Two partners meet here on an uneven surface. The target offers strand edges and loops where aromatic and greasy side chains sit among amides, and where positive and negative charges lie close together. A binder must cover the greasy parts without burying a charge unpaired, and it must satisfy the exposed polar groups. How can 72 residues do both? The target is a DUF6795 domain-containing protein from Vibrio, and the binder is a small designed protein. Everything below, structures and outcomes alike, is computed; nothing has been measured, and whether any of these designs binds is unknown.

Target sequence: MKGTLVLDQRPLENLTVYLEANFLKNTYKRSSSTNELGEFHFKPVIHSQKFKEFALNQTYSYIGIYTYINEKKKYIWESQLNYVSPPIFIEDNLSNLYCELEDTEFRYFFKNINLENARDLMVVSSCNLNGFLYKRYFS

Starting binder sequence: MELKFGNTVIIKGKDLPEFIKEHNLTPYESDRPGINVKWYKAKDGSAVVLFYDPDDEDSPVEINYIPDSLLQ

Here is the predicted structure of the unmutated complex.
């Protein structure tokens, strides 16, 4: 998972970014600091084998990526999903996030291709996401 | 529809009260984060997690059963 954080279009250097992931009984907590270009990343192990192994048997998954701006929590990504395998939009978006933290958080909605007649999959994010059907402002 | 691990039960939001009664589900507060999820206990102590649209109570709800052995 990696991305770029800006505030009013300026890169945010030395900002701590937190990752929390929960897959059934397994909890992963990590942190990373942004570089001079506002870039953060988390190790590939979090992106690859652990998620794939649990995707085949998952009935609940949580991914939270967040930071603090002026002591206020800002979500880069928050999702609670009920999927058998990870949808492609998770990998596509989490590999190249771009987040203007001056902006409000949105509720993004993605098509659930794994379950017929299911609700659209919701992700909360301050970032510019791709492949969504529509988005709503967080009121 | 059968409530078992690996299956997702999809019902209309209006049918949720009858589903809860039929399966003898008890709501509880979980320490797991989420604004679009609700947690229930099944009779055998296992978890039942419900996913819903918080802006539309009549939209479909998705229900997963998680055996207690996977929560410990």
């Amino acid at each position: 998972m990696k991305g770029t954080l800006v505030l009013d279009q300026r890169p945010l250097e030395n900002l701590t970014v937190y990752l929390e992931a929960n897959f059934l009984k397994n909890t992963y907590k990590r942190s990373s600091s942004t570089n001079e270009l506002g870039e953060f990343h988390f190790k590939p192990v979090i992106h690859s084998q652990k998620f794939k192994e649990f995707a085949l048997n998952q009935t609940y998954s949580y991914i939270g990526i967040y930071t603090y701006i002026n002591e206020k929590k800002k979500y880069i990504w928050e999702s609670q999903l009920n999927y058998v395998s990870p949808p492609i939009f998770i990998e596509d978006n989490l590999s190249n996030l771009y987040c203007e933290l001056e902006d409000t958080e949105f509720r993004y909605f993605f098509k659930n291709i794994n379950l017929e007649n299911a609700r659209d999959l919701m992700v909360v994010s301050s970032c510019n996401l791709n492949g969504f059907l529509y988005k709503r402002y967080f009121s | 529809m059968e409530l078992k691990f690996g299956n997702t039960v999809i019902i209309k939001g209006k049918d949720l009260p009858e589903f809860i009664k039929e399966h003898n589900l008890t709501p509880y507060e979980s320490d797991r984060p989420g604004i679009n999820v609700k947690w229930y206990k099944a009779k055998d102590g296992s978890a039942v997690v419900l996913f819903y649209d918080p802006d539309d109570e009549d939209s479909p709800v998705e229900i997963n059963y998680i055996p207690d052995s996977l929560l410990q």

In the starting model, the binder's Arg32, Pro33 and Trp39 gather around the target's Tyr60 and Tyr62. Its Glu62 pairs with the target's Arg119, and its Ile66 lies against the target's Leu24. Each step below edits the best design so far, called the parent, and is judged against it.

Problem: The first step edits tyrosine 52 to asparagine, in a binder loop. Does a small amide serve better than a large aromatic ring?

Solution: The edit comes out ahead in the prediction, and the asparagine design becomes the parent. Tyr52 only grazes the target's Arg119. Asn52 packs against the target's Phe109 and Arg119, and its side chain hydrogen-bonds to Arg119 and to the backbone of Asp120. A compact polar group probably suits this polar corner better than the ring does.

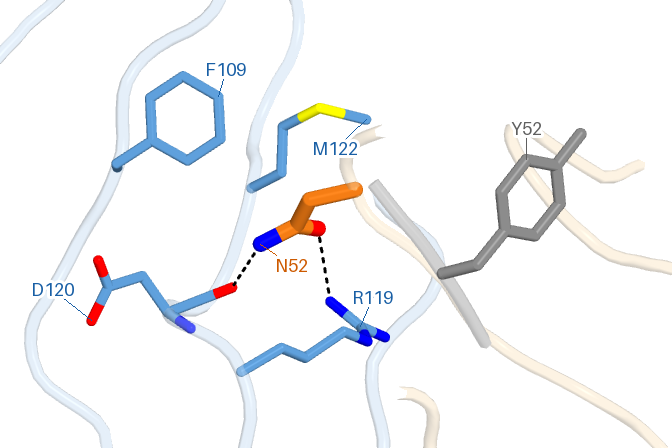
Tyrosine 52 to asparagine, with the old side chain in gray, the new one in orange and the target's Phe109, Arg119, Asp120 and Met122 in blue; the old binder is laid onto the new pose. Dashes in these pictures mark polar contacts in a single prediction; only those that persist from model to model count as bonds in the text.

Problem: Next, proline 60 to isoleucine, on the binder's fourth strand. Both side chains are nonpolar, but isoleucine is bulkier and more flexible. Does that matter?

Solution: The calculation is indifferent: the edit scarcely changes the prediction, and the parent stays. Pro60 packs on the target's Ala118 and Arg119, while Ile60 keeps only Arg119. Small gains elsewhere, such as the binder's Phe5 reaching the target's Leu115, may offset the loss.

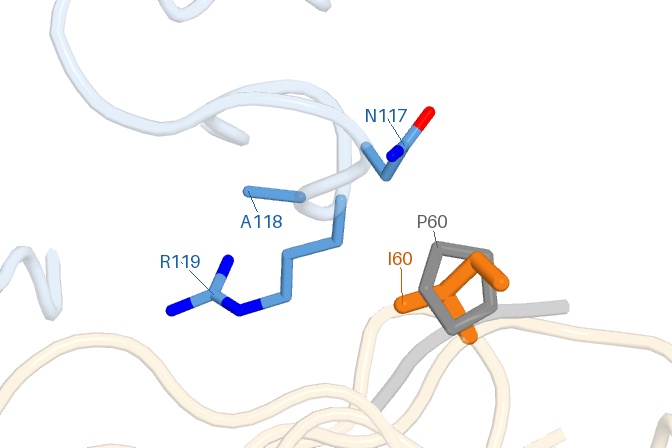
Proline 60 to isoleucine, with the target's Asn117, Ala118 and Arg119.

Problem: Three edits now arrive together: arginine 32 to valine in a loop, and proline 60 to threonine and glutamate 62 to methionine on the fourth strand. Can the binder give up two charges here?

Solution: The trio is strongly disfavored by the calculation, and the parent stays. In the parent, Arg32 hydrogen-bonds to the target's Asn22 and to the backbone of Leu24, Pro60 packs on Ala118 and Arg119, and Glu62 forms a salt bridge with Arg119 and a hydrogen bond to Asn82. The variant has no reliably modelled interface, so its new contacts cannot be read. Loss of the paired charges is a plausible cause, but the edits cannot be separated.

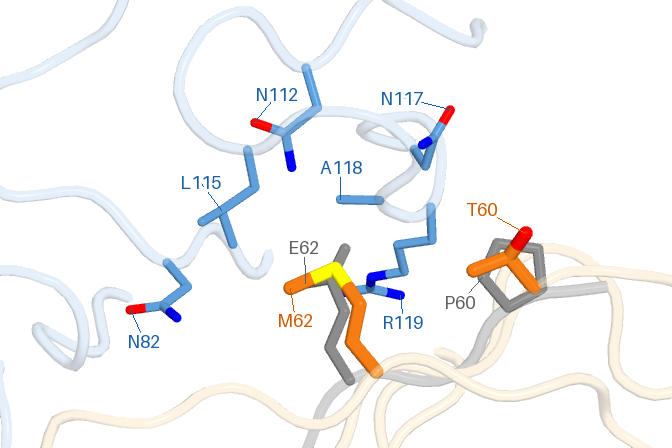
Glutamate 62 to methionine and proline 60 to threonine, with the target's Asn82, Asn112, Leu115, Asn117, Ala118 and Arg119.

Problem: Another trio follows: threonine 8 to proline and proline 33 to glycine, both in loops, and glutamate 62 to aspartate on the fourth strand. Which matters more, keeping the acid or keeping the loops?

Solution: This combination falls far behind in the prediction, so the parent is unchanged. Thr8 gives up a hydrogen bond to the target's Asn82, and Pro8 packs on Gln58 and Leu115 instead. Pro33 packs on Glu20 and Tyr62; Gly33 has no side chain to do so, and its backbone hydrogen bond moves from Tyr60 to Gln80. Asp62 keeps its hydrogen bonds to Asn82 and the backbone of Arg119, though not the salt bridge. The missing bulk at 33 may contribute, but no single edit can be blamed.

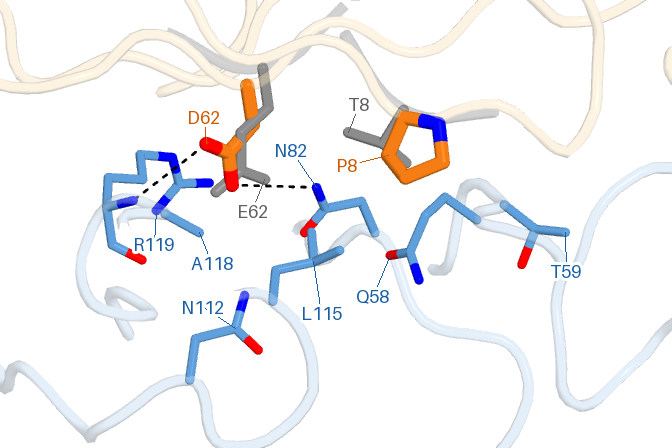
Glutamate 62 to aspartate and threonine 8 to proline, with the target's Gln58, Thr59, Asn82, Asn112, Leu115, Ala118 and Arg119.

Problem: Consider phenylalanine 51 to leucine, in the loop beside Asn52. Is a smaller greasy side chain enough?

Solution: The edit comes out behind, and the parent stays. Residue 51 itself makes only marginal contact with the target's Arg119 either way. The change shows next door, where Asn52 loses its packing on Phe109 and Arg119 and its hydrogen bond to Arg119. The loss of aromatic bulk possibly unsettles the loop that positions Asn52.

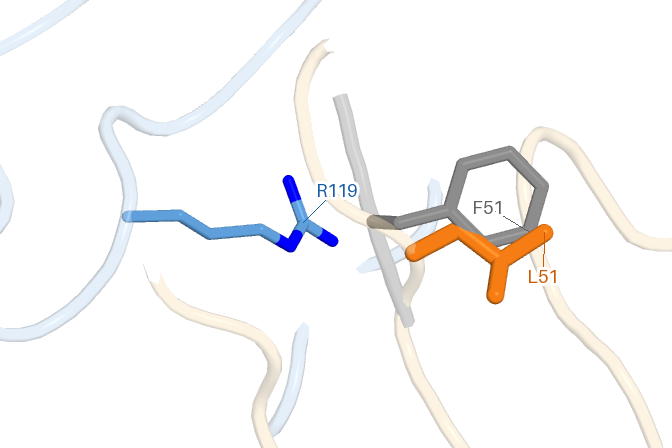
Phenylalanine 51 to leucine, with the target's Arg119.

Problem: Leucine 70 to isoleucine, near the binder's tail, changes only where the side chain branches. Can so mild an edit register?

Solution: It is disfavored by the calculation, and the parent is kept. Leu70 shares a backbone-to-backbone hydrogen bond with the target's Lys25. Ile70 lacks it and packs on Leu24 instead, while the binder's Ile66 loses its own packing there. Since size and polarity barely change, the lost hydrogen bond is the likelier reason.

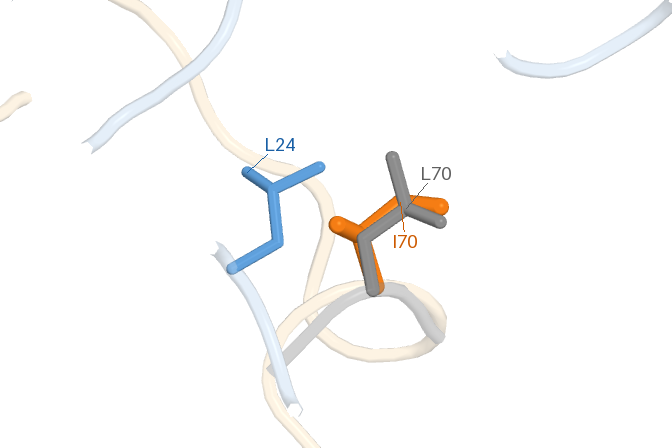
Leucine 70 to isoleucine, with the target's Leu24.

Problem: Asparagine 36 to valine puts a greasy side chain in a loop near the target's strands. Is that a gain in nonpolar contact?

Solution: No; the edit falls far behind in the prediction, and the parent stands. Asn36 makes only slight contact with the target's Met122, and the variant has no dependable modelled pose to compare. The contacts do not explain so large a drop.

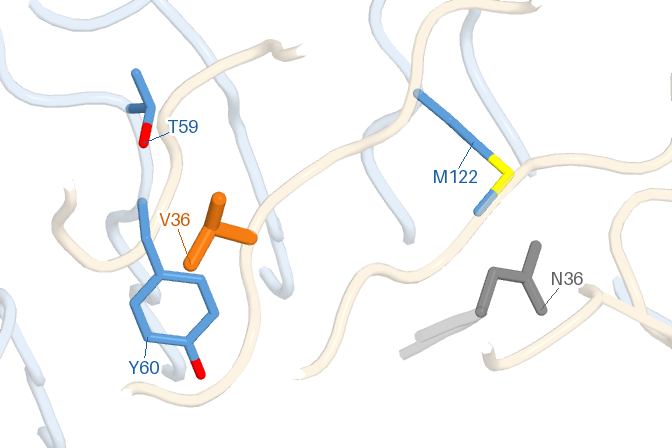
Asparagine 36 to valine, with the target's Thr59, Tyr60 and Met122; the variant is laid onto the earlier design's pose.

Problem: Glutamate 62 to aspartate returns, this time alone. Does shortening the acid by one carbon help or hurt?

Solution: Alone, the edit is favored by the calculation, and aspartate 62 joins the parent. Glu62 and Asp62 both hydrogen-bond to the target's Asn82 and the backbone of Arg119, and both form a salt bridge with Arg119. Asp62 also packs on Asn82 and Ala118. The shorter acid probably keeps the useful charge while fitting more closely. The binder's Pro33 loses a backbone hydrogen bond to Tyr60, evidently at a tolerable price.

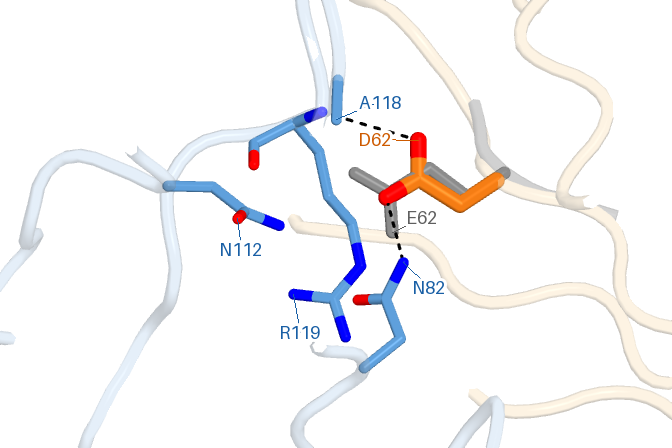
Glutamate 62 to aspartate, with the target's Asn82, Asn112, Ala118 and Arg119.

Problem: Three edits come together: asparagine 7 to lysine in a loop, valine 37 to isoleucine on the second strand, and glutamine 72 to glutamate at the very end. What might extra bulk and two new charges do?

Solution: The set comes out ahead, and all three edits enter the parent. Residue 7 has no steady target contact before or after. Val37 only brushes the target's Gln80, whereas Ile37 packs on both Tyr60 and Gln80. Gln72 lies at the margin of Lys25, and Glu72 gains a backbone hydrogen bond to it. Isoleucine's added nonpolar surface is a reasonable partial explanation, but the credit cannot be divided.

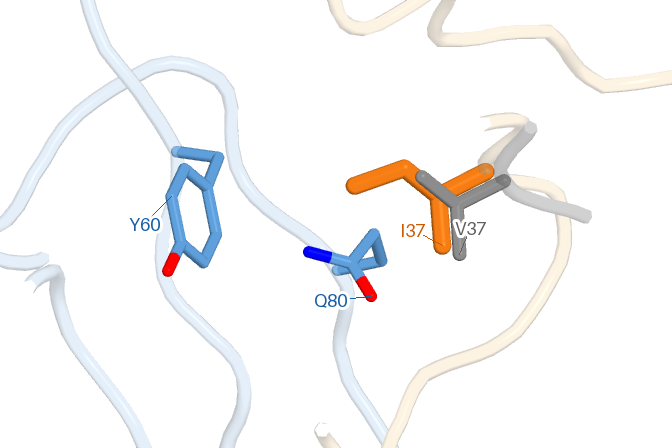
Valine 37 to isoleucine, with the target's Tyr60 and Gln80.

Problem: Threonine 8 to glutamate replaces a small polar side chain with a longer, charged one. Does the loop accept it?

Solution: The edit is heavily disfavored by the calculation, and the parent stays. Thr8 hydrogen-bonds to the backbone of the target's Asn57 and packs on Leu115. Glu8 loses both and turns to Asn82, with a hydrogen bond and some packing. A charge is likely a poor match for greasy Leu115.

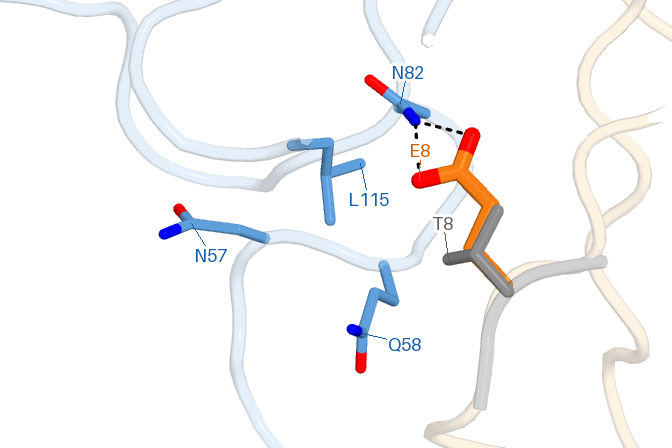
Threonine 8 to glutamate, with the target's Asn57, Gln58, Asn82 and Leu115.

Problem: Now arginine 32 to asparagine, isoleucine 35 to phenylalanine and glutamate 72 to glutamine, all in loops. Can a larger greasy group at 35 make up for a smaller polar one at 32?

Solution: Together they come out behind, and the parent is retained. Phe35 does spread over more of the target, touching Tyr62, Glu78, Ser79, Gln80 and Met122. Asn32, however, keeps its contacts with Asn22 and Tyr60's hydrogen bond but loses packing on Tyr60 and the hydrogen bond to Leu24's backbone. Gln72 keeps the backbone hydrogen bond to Lys25. Asparagine may simply be too short to replace arginine, though the mixture leaves this open.

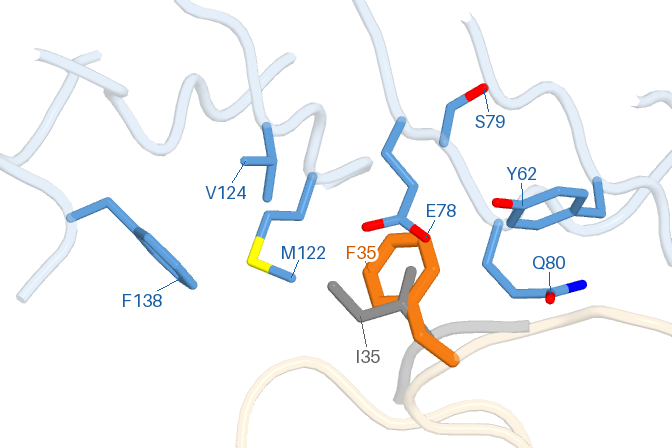
Isoleucine 35 to phenylalanine, with the target's Tyr62, Glu78, Ser79, Gln80, Met122, Val124 and Phe138.

Problem: Leucine 71 to glutamine, in the tail, trades a greasy side chain for a polar one of similar length. Is length what counts?

Solution: Apparently not: the edit falls far behind in the prediction, and the parent remains. Leu71 packs on the target's Leu24, while Gln71 only skims Leu24 and Lys25. A polar amide is probably a weak partner for leucine. New contacts between the binder's Thr8 and the target's Gln58 do not rescue the design.

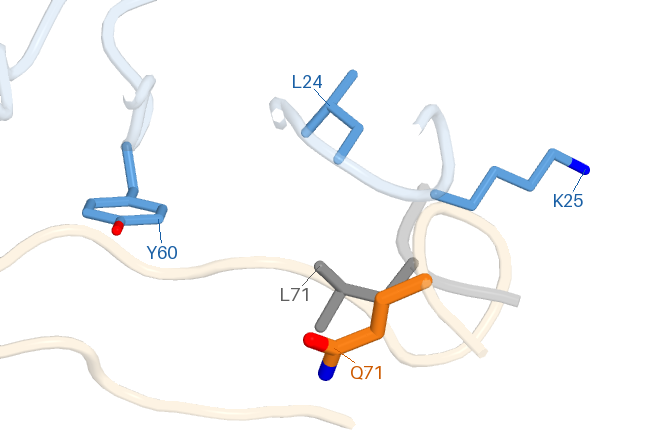
Leucine 71 to glutamine, with the target's Leu24, Lys25 and Tyr60.

Problem: Proline 60 to serine revisits the fourth strand with a small polar side chain. Does it behave as isoleucine did?

Solution: Far from it; the calculation strongly disfavors serine, and the parent stays. Pro60's packing on the target's Ala118 and Arg119 disappears, leaving a backbone hydrogen bond to Arg119. Isoleucine kept some of that packing, so the shortage of nonpolar surface is a likely reason.

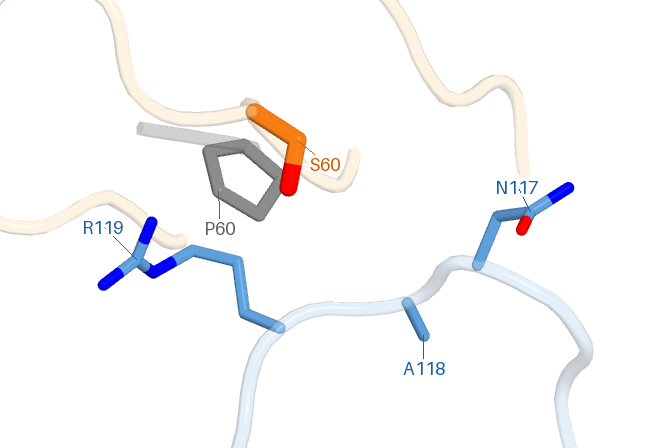
Proline 60 to serine, with the target's Asn117, Ala118 and Arg119.

Problem: Glycine 34 to serine adds only a small side chain to a loop. Is there room for it?

Solution: The edit lands far behind the parent, which is kept. Gly34 makes faint contact with the target's Tyr62 and Gln80, and Ser34 with Gln80 alone. The neighboring Pro33 loses its packing on Glu20 and Asn22. These shifts hint at a disturbed loop but do not account for the size of the drop.

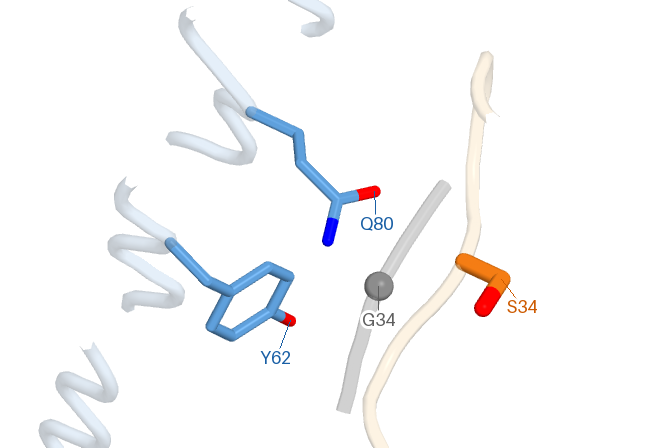
Glycine 34 to serine, with the target's Tyr62 and Gln80.

Problem: Serine 69 to tyrosine puts a large aromatic ring near the tail. Does it find a partner?

Solution: The prediction barely moves, and the parent stays. Ser69 has a backbone hydrogen bond to the target's Lys25; Tyr69 makes only marginal contact there, and Glu72 loses its backbone hydrogen bond to the same lysine. The binder's Ile35 gains packing on Gln80, which may help balance the account.

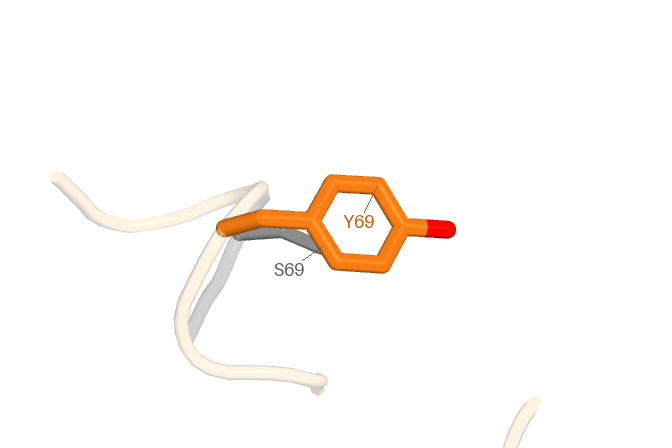
Serine 69 to tyrosine, with no target residue close enough to be drawn.

Problem: Three edits again: isoleucine 35 to phenylalanine, isoleucine 37 to valine, and leucine 71 to glutamate. Can a ring at 35 and a charge near Lys25 carry the design?

Solution: The trio is disfavored by the calculation, and the parent stays. Phe35 packs widely, on the target's Glu78, Gln80, Met122 and Val124. Val37 keeps Gln80 but loses Tyr60, and Glu71 exchanges Leu24 for Lys25. Lost nonpolar contact at 37 and 71 may outweigh the gain at 35, but the edits are not separated.

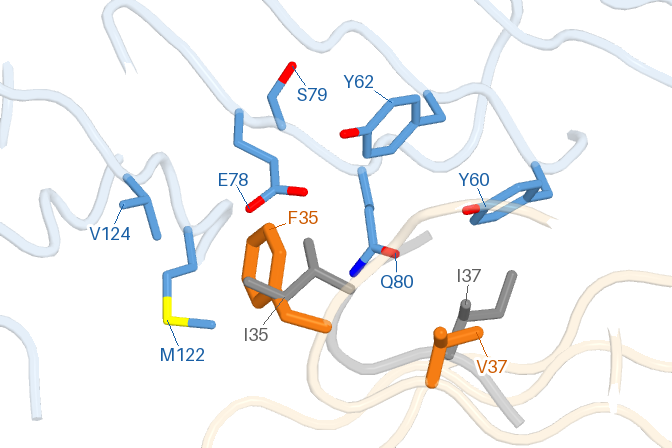
Isoleucine 35 to phenylalanine and isoleucine 37 to valine, with the target's Tyr60, Tyr62, Glu78, Ser79, Gln80, Met122 and Val124.

Problem: Arginine 32 to glutamate reverses a charge in the loop facing the target's Tyr60. Can an acid take over the role?

Solution: The edit is strongly disfavored by the calculation, and the parent is unchanged. Arg32 packs on the target's Asn22 and Tyr60 and hydrogen-bonds to Tyr60 and the backbone of Leu24. Glu32 gains a hydrogen bond to Asn22 and packing on Leu24, but loses its hold on Tyr60. The shorter, oppositely charged side chain is probably no substitute.

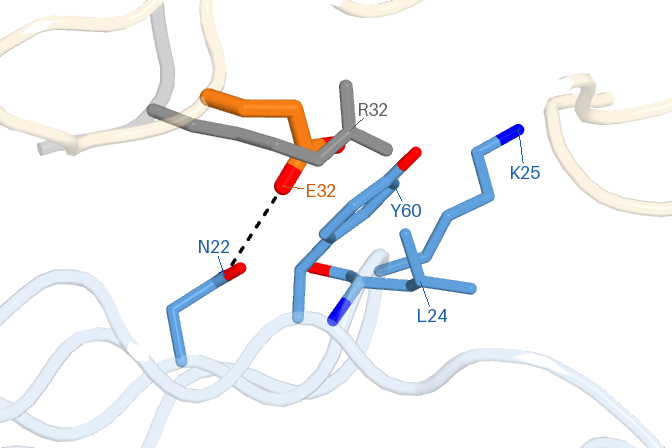
Arginine 32 to glutamate, with the target's Asn22, Leu24, Lys25 and Tyr60.

The overall best is therefore the parent from the ninth step, which carries lysine 7, isoleucine 37, asparagine 52, aspartate 62 and glutamate 72. It comes out far ahead of the starting design in the prediction.

Best binder sequence: MELKFGKTVIIKGKDLPEFIKEHNLTPYESDRPGINIKWYKAKDGSAVVLFNDPDDEDSPVDINYIPDSLLE

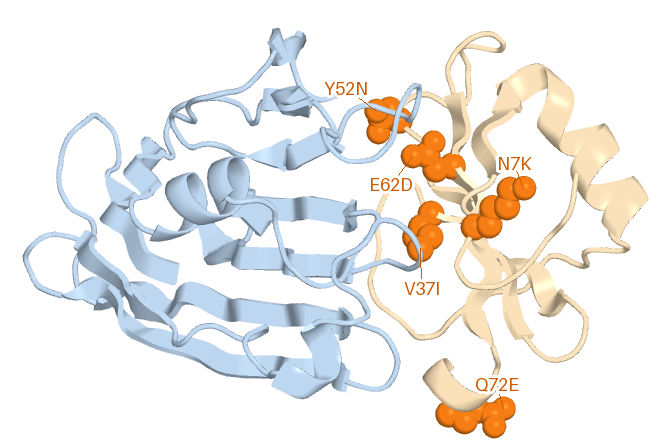
The whole final complex, with the target in pale blue, the binder in pale orange and the side chains that differ from the start as orange spheres.

What does this target want from a binder? Around its Arg119, the predictions favor a compact acid at binder position 62 and a small amide at 52, with a nonpolar side chain at 60: proline and isoleucine fare alike, while serine fares far worse. Beside the target's Tyr60 and Leu24, they favor arginine at 32. Glutamate there fails clearly on its own; valine and asparagine fall behind only in combinations. Leucine at 71 suits Leu24, and glutamine is a poor replacement. Threonine at 8 serves Asn57 and Leu115 better than a charged side chain does.

Some positions call for restraint. Phenylalanine 51, leucine 70, glycine 34 and asparagine 36 are best left alone, although the contacts explain little at 34 and 36. Isoleucine at 37 looks helpful for covering Tyr60 and Gln80, but it was never tested alone. Nor was phenylalanine at 35, which adds contacts yet appears only in combinations that fall behind. More contact, then, is no guarantee of a better prediction. What the predictions favor is to keep the paired charges, match greasy with greasy, and leave the supporting loops undisturbed.